Researcher: The target is a hemerythrin domain-containing protein from Lachnospiraceae.

Target sequence: MLIQSYIETHKKIAAQVEAITKLISSGSIEDNAFDIGREISRLSGLLNVHLNSEDRYLYPKLLESNDSSVKTLAKRYQDEMGGLIGEFNKFKSRYNTKTGILENKEGLAREWNGIVRKLSQRIEREEKELYTKFERM

Starting minibinder: NPESPRERLIRAIRSLIREARKLKKEKKDEETRVIIEILLDNLAELLDAAFSIDDDDDDDEDLEAPEGELEGFEEFFEEIKNQ

In silico complex, binder last:
Amino acid sequence: MLIQSYIETHKKIAAQVEAITKLISSGSIEDNAFDIGREISRLSGLLNVHLNSEDRYLYPKLLESNDSSVKTLAKRYQDEMGGLIGEFNKFKSRYNTKTGILENKEGLAREWNGIVRKLSQRIEREEKELYTKFERM
Amino acid sequence: NPESPRERLIRAIRSLIREARKLKKEKKDEETRVIIEILLDNLAELLDAAFSIDDDDDDDEDLEAPEGELEGFEEFFEEIKNQ
């Protein structure tokens, strides 16, 4: 039940990531700046609650596992969480306004691609490795 | 006087807080209750940010970020409700 809810939230996150990516790469950033900022903020709300839920509930439960490989993996993900949240929040504060976006259009695309890579990798690992182990507990 | 955009944001945040608190009373499992508490913590921070927006600043863009974040919290809340 909980894991299925997290998987559904991952689908919503992926849809937001795709929407933002299209806005940045298709058409004019100048014309899309308001939509880019709005979609970044919507992603921020969804992502912050989701990641905080994993950090405060899911990972502590996994750290109680009798399986040392599960504990090692969960510890790694937990240690990386602050960095991921921090990087996203820096990105958001830089680019959640039209002015910020227009001042650094090349930086926007580059920094966004970095966020996408890290977030996509984490989501994939969670679903392939961690969620299945939680369900077996 | 008509409700300002900031006042509408504050009302919407408070409305979601009330709905989340109501759902928390209805849900018995630890997982769902913890997740709702996390949502409530985030909503409290957003409410504080909304109160901090300066009326002397005529820039409507100050409201766009917290409005977008609220939409994200609303999407998450709908997922919790459907469990």

All structures and binding effects discussed here come from computational prediction rather than measurement.

The first variant is E31->L, in the binder's second helix. The glutamate touches the target's L2 and Y57 and hydrogen-bonds to that tyrosine. What happens?

Modeller: Computed binding is about the same, so the starting design remains the template. Leucine keeps both neighbours and reaches the target's Y6, but cannot make the hydrogen bond. The added nonpolar contact may simply offset the lost polar one.

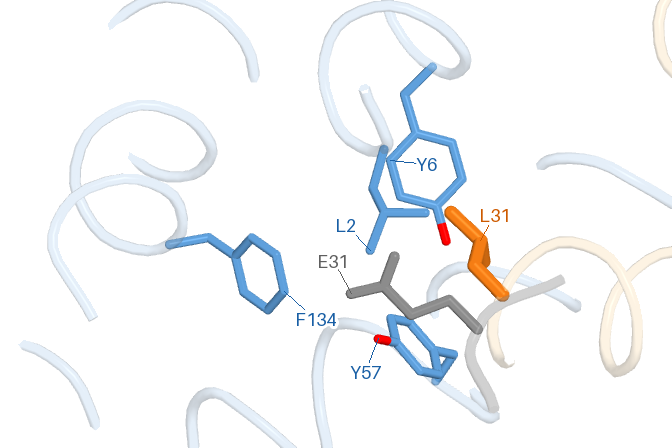
E31->L near target L2, Y6, Y57 and F134, with the old side chain in gray, the new one in orange and target residues in blue. These views use one predicted model apiece and draw its polar contacts as dashes; the description keeps to bonds found in a majority of the models.

Researcher: What about E71->R in the third helix? That glutamate forms a salt bridge with the target's R38 and lies against R42.

Modeller: This variant is predicted to bind worse and is set aside. The new arginine still touches R42, but the salt bridge is gone. Placing a positive charge beside the target's arginines probably turns attraction into repulsion.

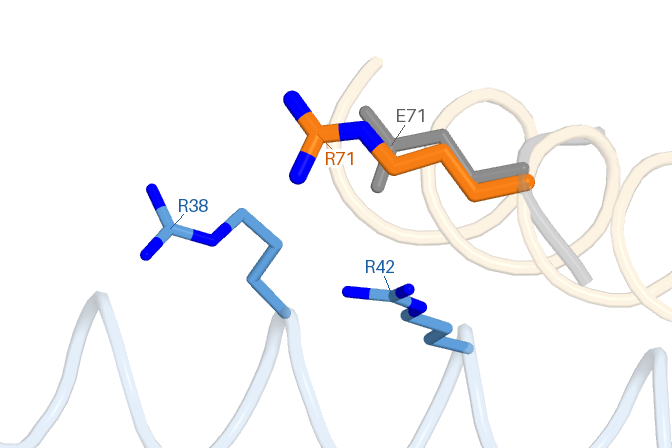
E71->R with target R38 and R42.

Researcher: Next is E30->I, in the second helix, where the glutamate has no consistent contact with the target.

Modeller: Predicted affinity falls sharply, and the binder can no longer be placed reliably on the target. We keep E30. The contacts don't explain the result, though the glutamate might matter for the binder's own structure or overall charge.

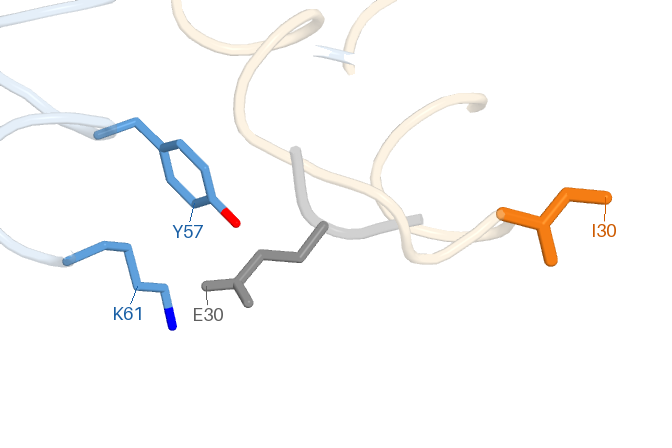
E30->I laid onto the earlier design's pose, with target Y57 and K61.

Researcher: Further along that helix, I38 rests against the target's N52, S53 and R56. How does I38->R fare?

Modeller: It is expected to be a much weaker binder, and the template stands. The predicted complex is too uncertain to assign new contacts. A plausible cause is that the long, positive side chain crowds this spot and is repelled by the target's R56.

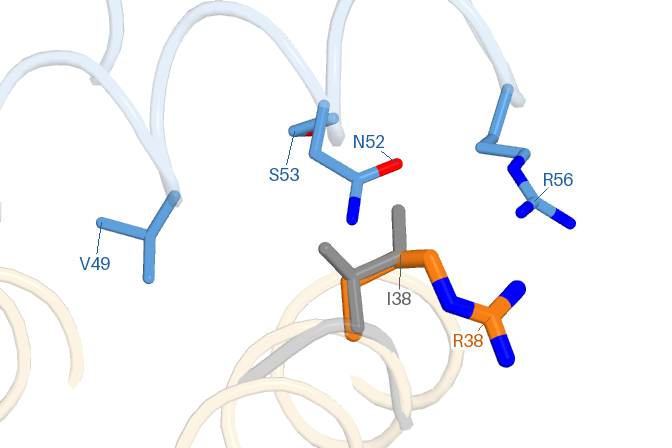
I38->R with target V49, N52, S53 and R56.

Researcher: Suppose I38->N comes together with F73->M. The phenylalanine, in the third helix, covers the target's G45 and V49.

Modeller: Predicted affinity hardly moves, and neither replacement is kept. N38 touches the target's N52 and hydrogen-bonds to R56 and the backbone of V49, while M73 covers the same patch as the ring did. Each seems a workable substitute, although opposing effects could be hidden in the pair.

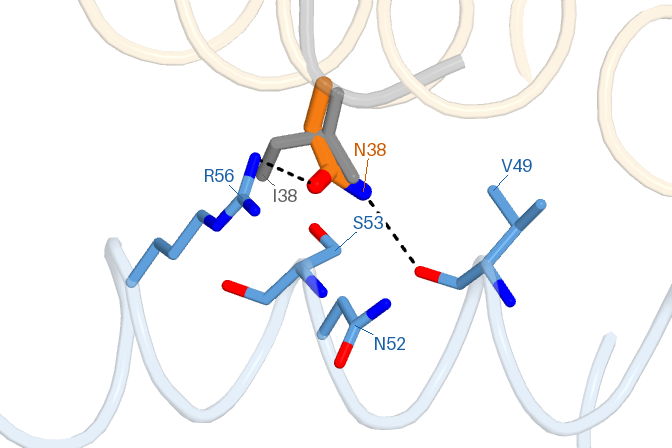
I38->N with target V49, N52, S53 and R56.

Researcher: Now E61->D with Q83->S. E61, in the third helix, grazes the target's T97 and K98, and Q83, at the binder's tail, brushes M1 and S5.

Modeller: The pair is predicted to bind about as well as the template, which stays. D61 hydrogen-bonds to the target's T99, and S83 remains in faint contact with S5. Both lie at the fringe, where a shorter polar side chain probably changes little.

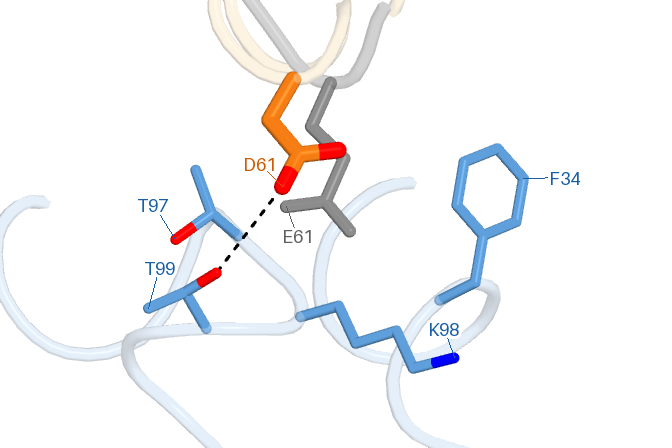
E61->D with target F34, T97, K98 and T99.

Researcher: And N42->A with E67->D? The binder's N42, in the second helix, leans on the target's V49, while E67, in the third, only skims R38.

Modeller: There is no clear change in computed binding, so these are not carried forward either. A42 just reaches the target's N48 and V49, and D67 keeps both the negative charge and the light touch on R38. The asparagine's contact appears to be dispensable.

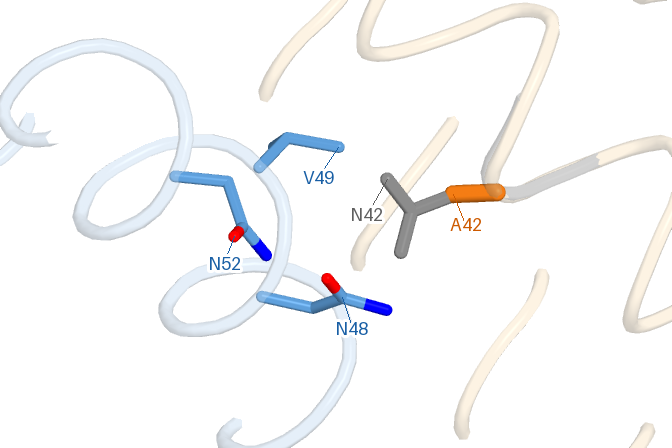
N42->A with target N48, V49 and N52.

Researcher: E75, in the third helix, has only glancing contact with the target's K12, R42 and L46. What does E75->K do?

Modeller: Computed binding goes down steeply, and the variant is dropped. The lysine finds a hydrogen bond to the target's Q16, but it brings a positive charge into a region flanked by K12 and R42. Repulsion likely outweighs that bond.

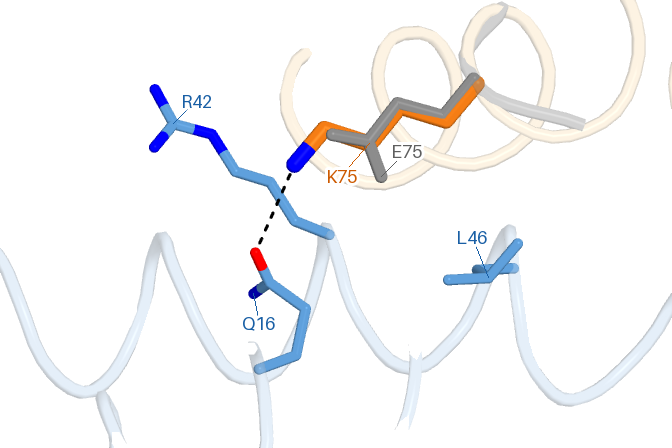
E75->K with target Q16, R42 and L46.

Researcher: Then there is F73->P, at the ring that lies over the target's G45 and V49.

Modeller: That is a far poorer predicted binder, with no dependable binding arrangement, so F73 stays. Proline lacks the backbone NH that a helix needs for hydrogen bonding, and it cannot reach as far as phenylalanine or methionine. It probably distorts the helix while leaving the patch uncovered.

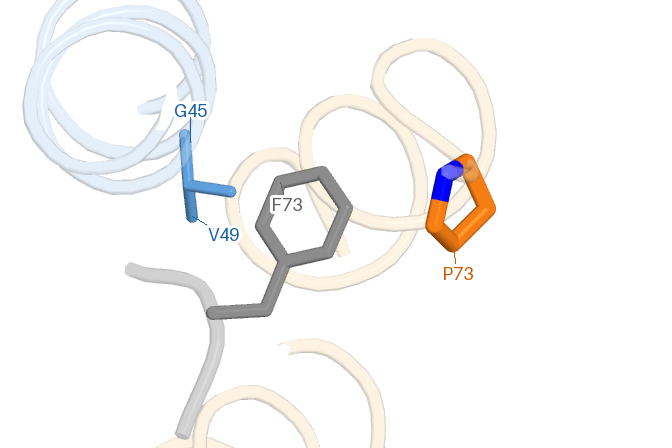
F73->P laid onto the earlier design's pose, with target G45 and V49.

Researcher: Consider I35->Y with G68->A. I35, in the second helix, contacts the target's L2, and G68, in the third, sits loosely near R38, S41 and R42.

Modeller: Together they are predicted to bind much worse, and the template is unchanged. Y35 touches the target's L2, Y6 and S53, and A68 settles against R38, S41 and R42. Meanwhile the binder's N42 loses V49 and its E79 moves away from E8. The added bulk may shift how the binder sits, but this variant alone cannot say which replacement is responsible.

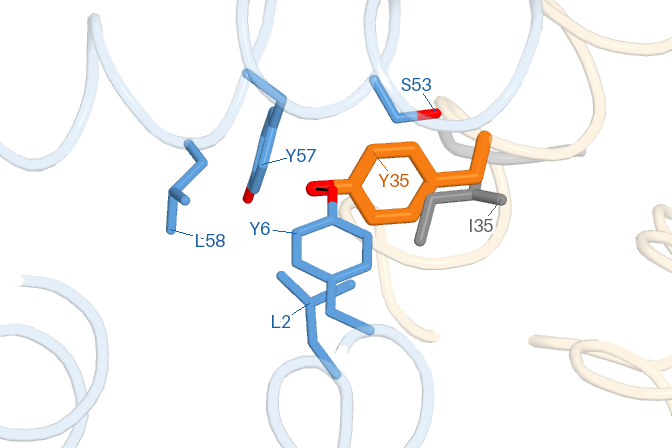
I35->Y with target L2, Y6, S53, Y57 and L58.

Researcher: What of E30->Q with E69->Y? E30 has no lasting partner. E69, in the third helix, touches the target's S41, hydrogen-bonds to S44 and forms a salt bridge with K92.

Modeller: Predicted affinity falls a long way, so both glutamates remain. Q30 has no regular contact either. Y69 lies against S41 and S44 and hydrogen-bonds to K92, but the salt bridge and the bond to S44 are lost. That could account for the drop, yet removing the charge at position 30 was costly before, so either replacement may contribute.

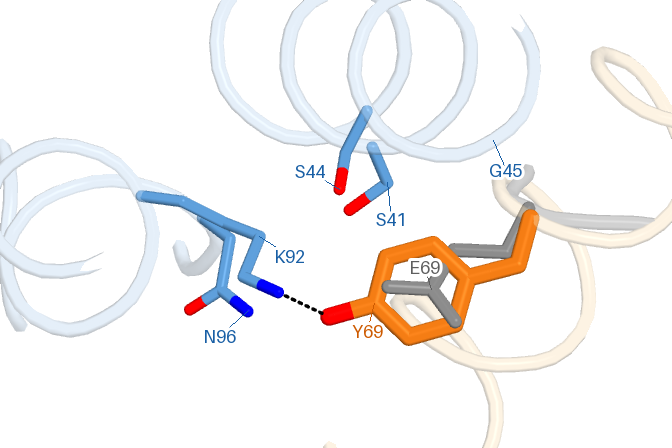
E69->Y with target S41, S44, G45, K92 and N96.

Researcher: Take E67->R with E75->M. These are the glutamates that lightly touch the target's R38 and its K12, R42 and L46, respectively.

Modeller: This variant is expected to be a stronger binder and becomes the template. R67 has no persistent target contact. M75 fits against the target's K12, Q16, R42 and L46, and its backbone hydrogen-bonds to K12. Methionine can lie along leucine and the carbon chains of lysine and arginine without the positive charge that K75 brought. That is a plausible explanation, though R67 may also help indirectly.

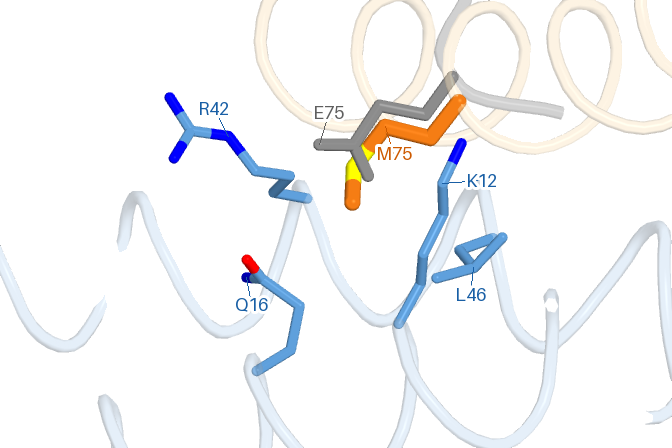
E75->M with target K12, Q16, R42 and L46.

Researcher: On that template, what about G68->A alone? The glycine is only just within reach of the target's S41 and R42.

Modeller: Computed binding goes up, and A68 joins the template. Alanine nestles against the target's R38, S41 and R42, and the binder gains contacts elsewhere, including I38 with V49 and E30 with Y57. The methyl group probably fills a small gap, and alanine also favors a helix more than glycine does. This points to Y35 as the trouble in the earlier pair, although the template was different then.

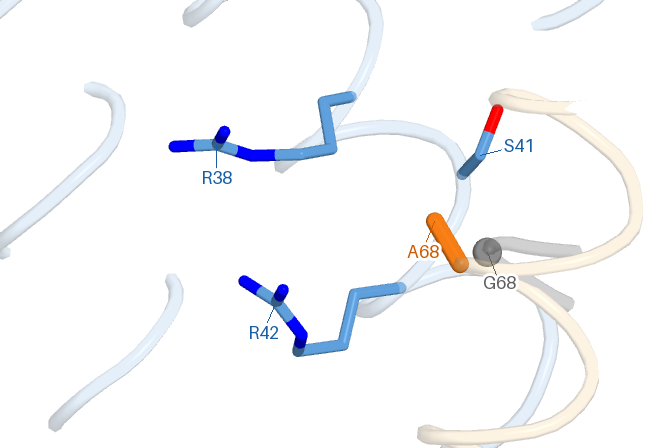
G68->A with target R38, S41 and R42.

Researcher: Next come F76->M and E79->I, both in the third helix. F76 sits among the target's T9, L46, V49 and H50. E79 has a salt bridge with K12 and a backbone hydrogen bond to S5, but lies close to the negatively charged E8.

Modeller: The result is a better predicted binder, and both replacements enter the template. M76 contacts the target's T9, L46 and V49, though not H50, while I79 rests on S5, E8 and T9. Relief from the repulsion with E8, along with closer nonpolar packing, may more than repay the lost polar bonds. The flexible methionine might also fit more easily than the ring, but the two effects cannot be separated.

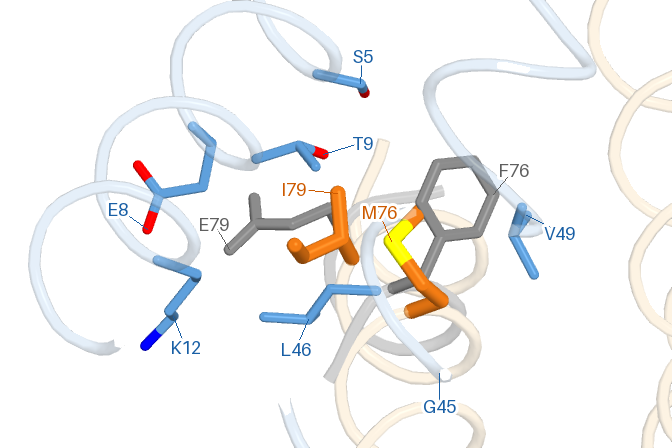
F76->M and E79->I with target S5, E8, T9, K12, G45, L46 and V49.

Researcher: How does E31->L behave in this background, where the glutamate touches the target's L2 and Y57?

Modeller: Predicted affinity is again essentially level, and E31 stays. Leucine contacts Y6 and Y57 but gives up L2. The binder's E30 gains a hydrogen bond to Y57, while Q83 loses one to S5. It looks like another even exchange.

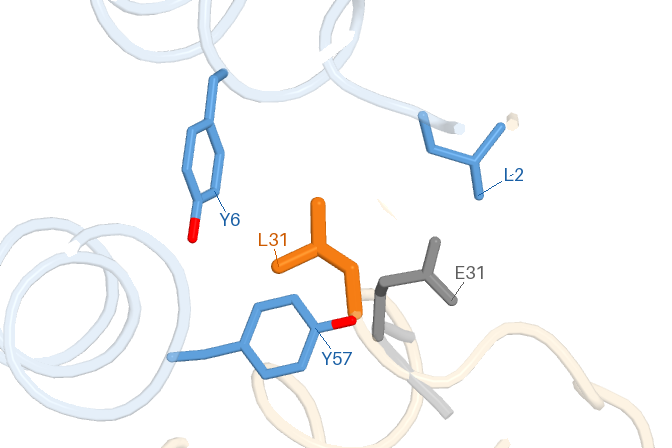
E31->L with target L2, Y6 and Y57.

Researcher: And V34->F with I38->V, in the second helix? V34 touches the target's Y57, and I38 now spans V49, N52, S53 and R56.

Modeller: The variant is expected to bind much like the template and is not adopted. F34 reaches the target's R56 as well as Y57, while V38 retains only V49. The larger residue may make up for what the smaller one gives away.

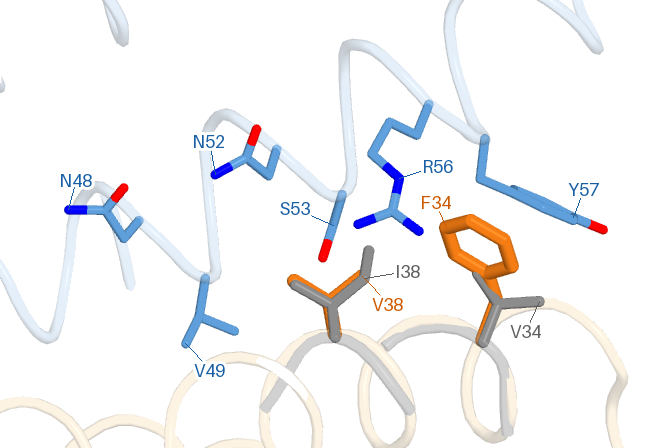
V34->F and I38->V with target N48, V49, N52, S53, R56 and Y57.

Researcher: Which design comes out best overall?

Modeller: It is the template carrying E67->R, G68->A, E75->M, F76->M and E79->I, all in the third helix. It is predicted to bind far better than the starting design, and its interface is modelled with confidence.

Final sequence: NPESPRERLIRAIRSLIREARKLKKEKKDEETRVIIEILLDNLAELLDAAFSIDDDDDDDEDLEAPRAELEGFEMMFEIIKNQ

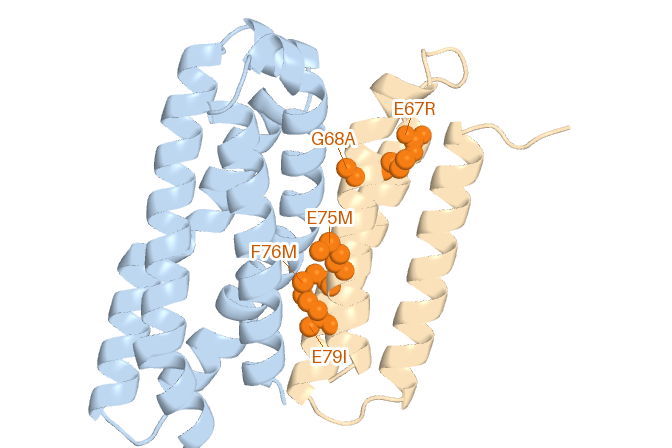
The whole final complex, with the target in pale blue, the binder in pale orange and the side chains that differ from the start as orange spheres.

Researcher: So what does this target want from a binder?

Modeller: The predictions favor a nonpolar strip along the third helix. Binder position 73 covers the target's G45 and V49 with phenylalanine, or apparently methionine. Methionines at 75 and 76 gather around L46, and isoleucine at 79 lies over S5, E8 and T9, though these arrived in paired replacements. Alanine suits the small space at 68.

Negative charges face the target's basic residues: binder E71 meets R38 or R42, E69 meets K92, and D41, which was never varied, meets R56. In the second helix, V34, I35, I38 and L39 supply nonpolar contact around the target's Y6, V49 and Y57. Position 38 seems to accept modest uncharged side chains, and 31 takes glutamate or leucine.

The predictions argue against positive charges at binder positions 38, 71 and 75, proline at 73, and probably tyrosine at 35. They also favor keeping the glutamate at 30, even though its contacts do not reveal why.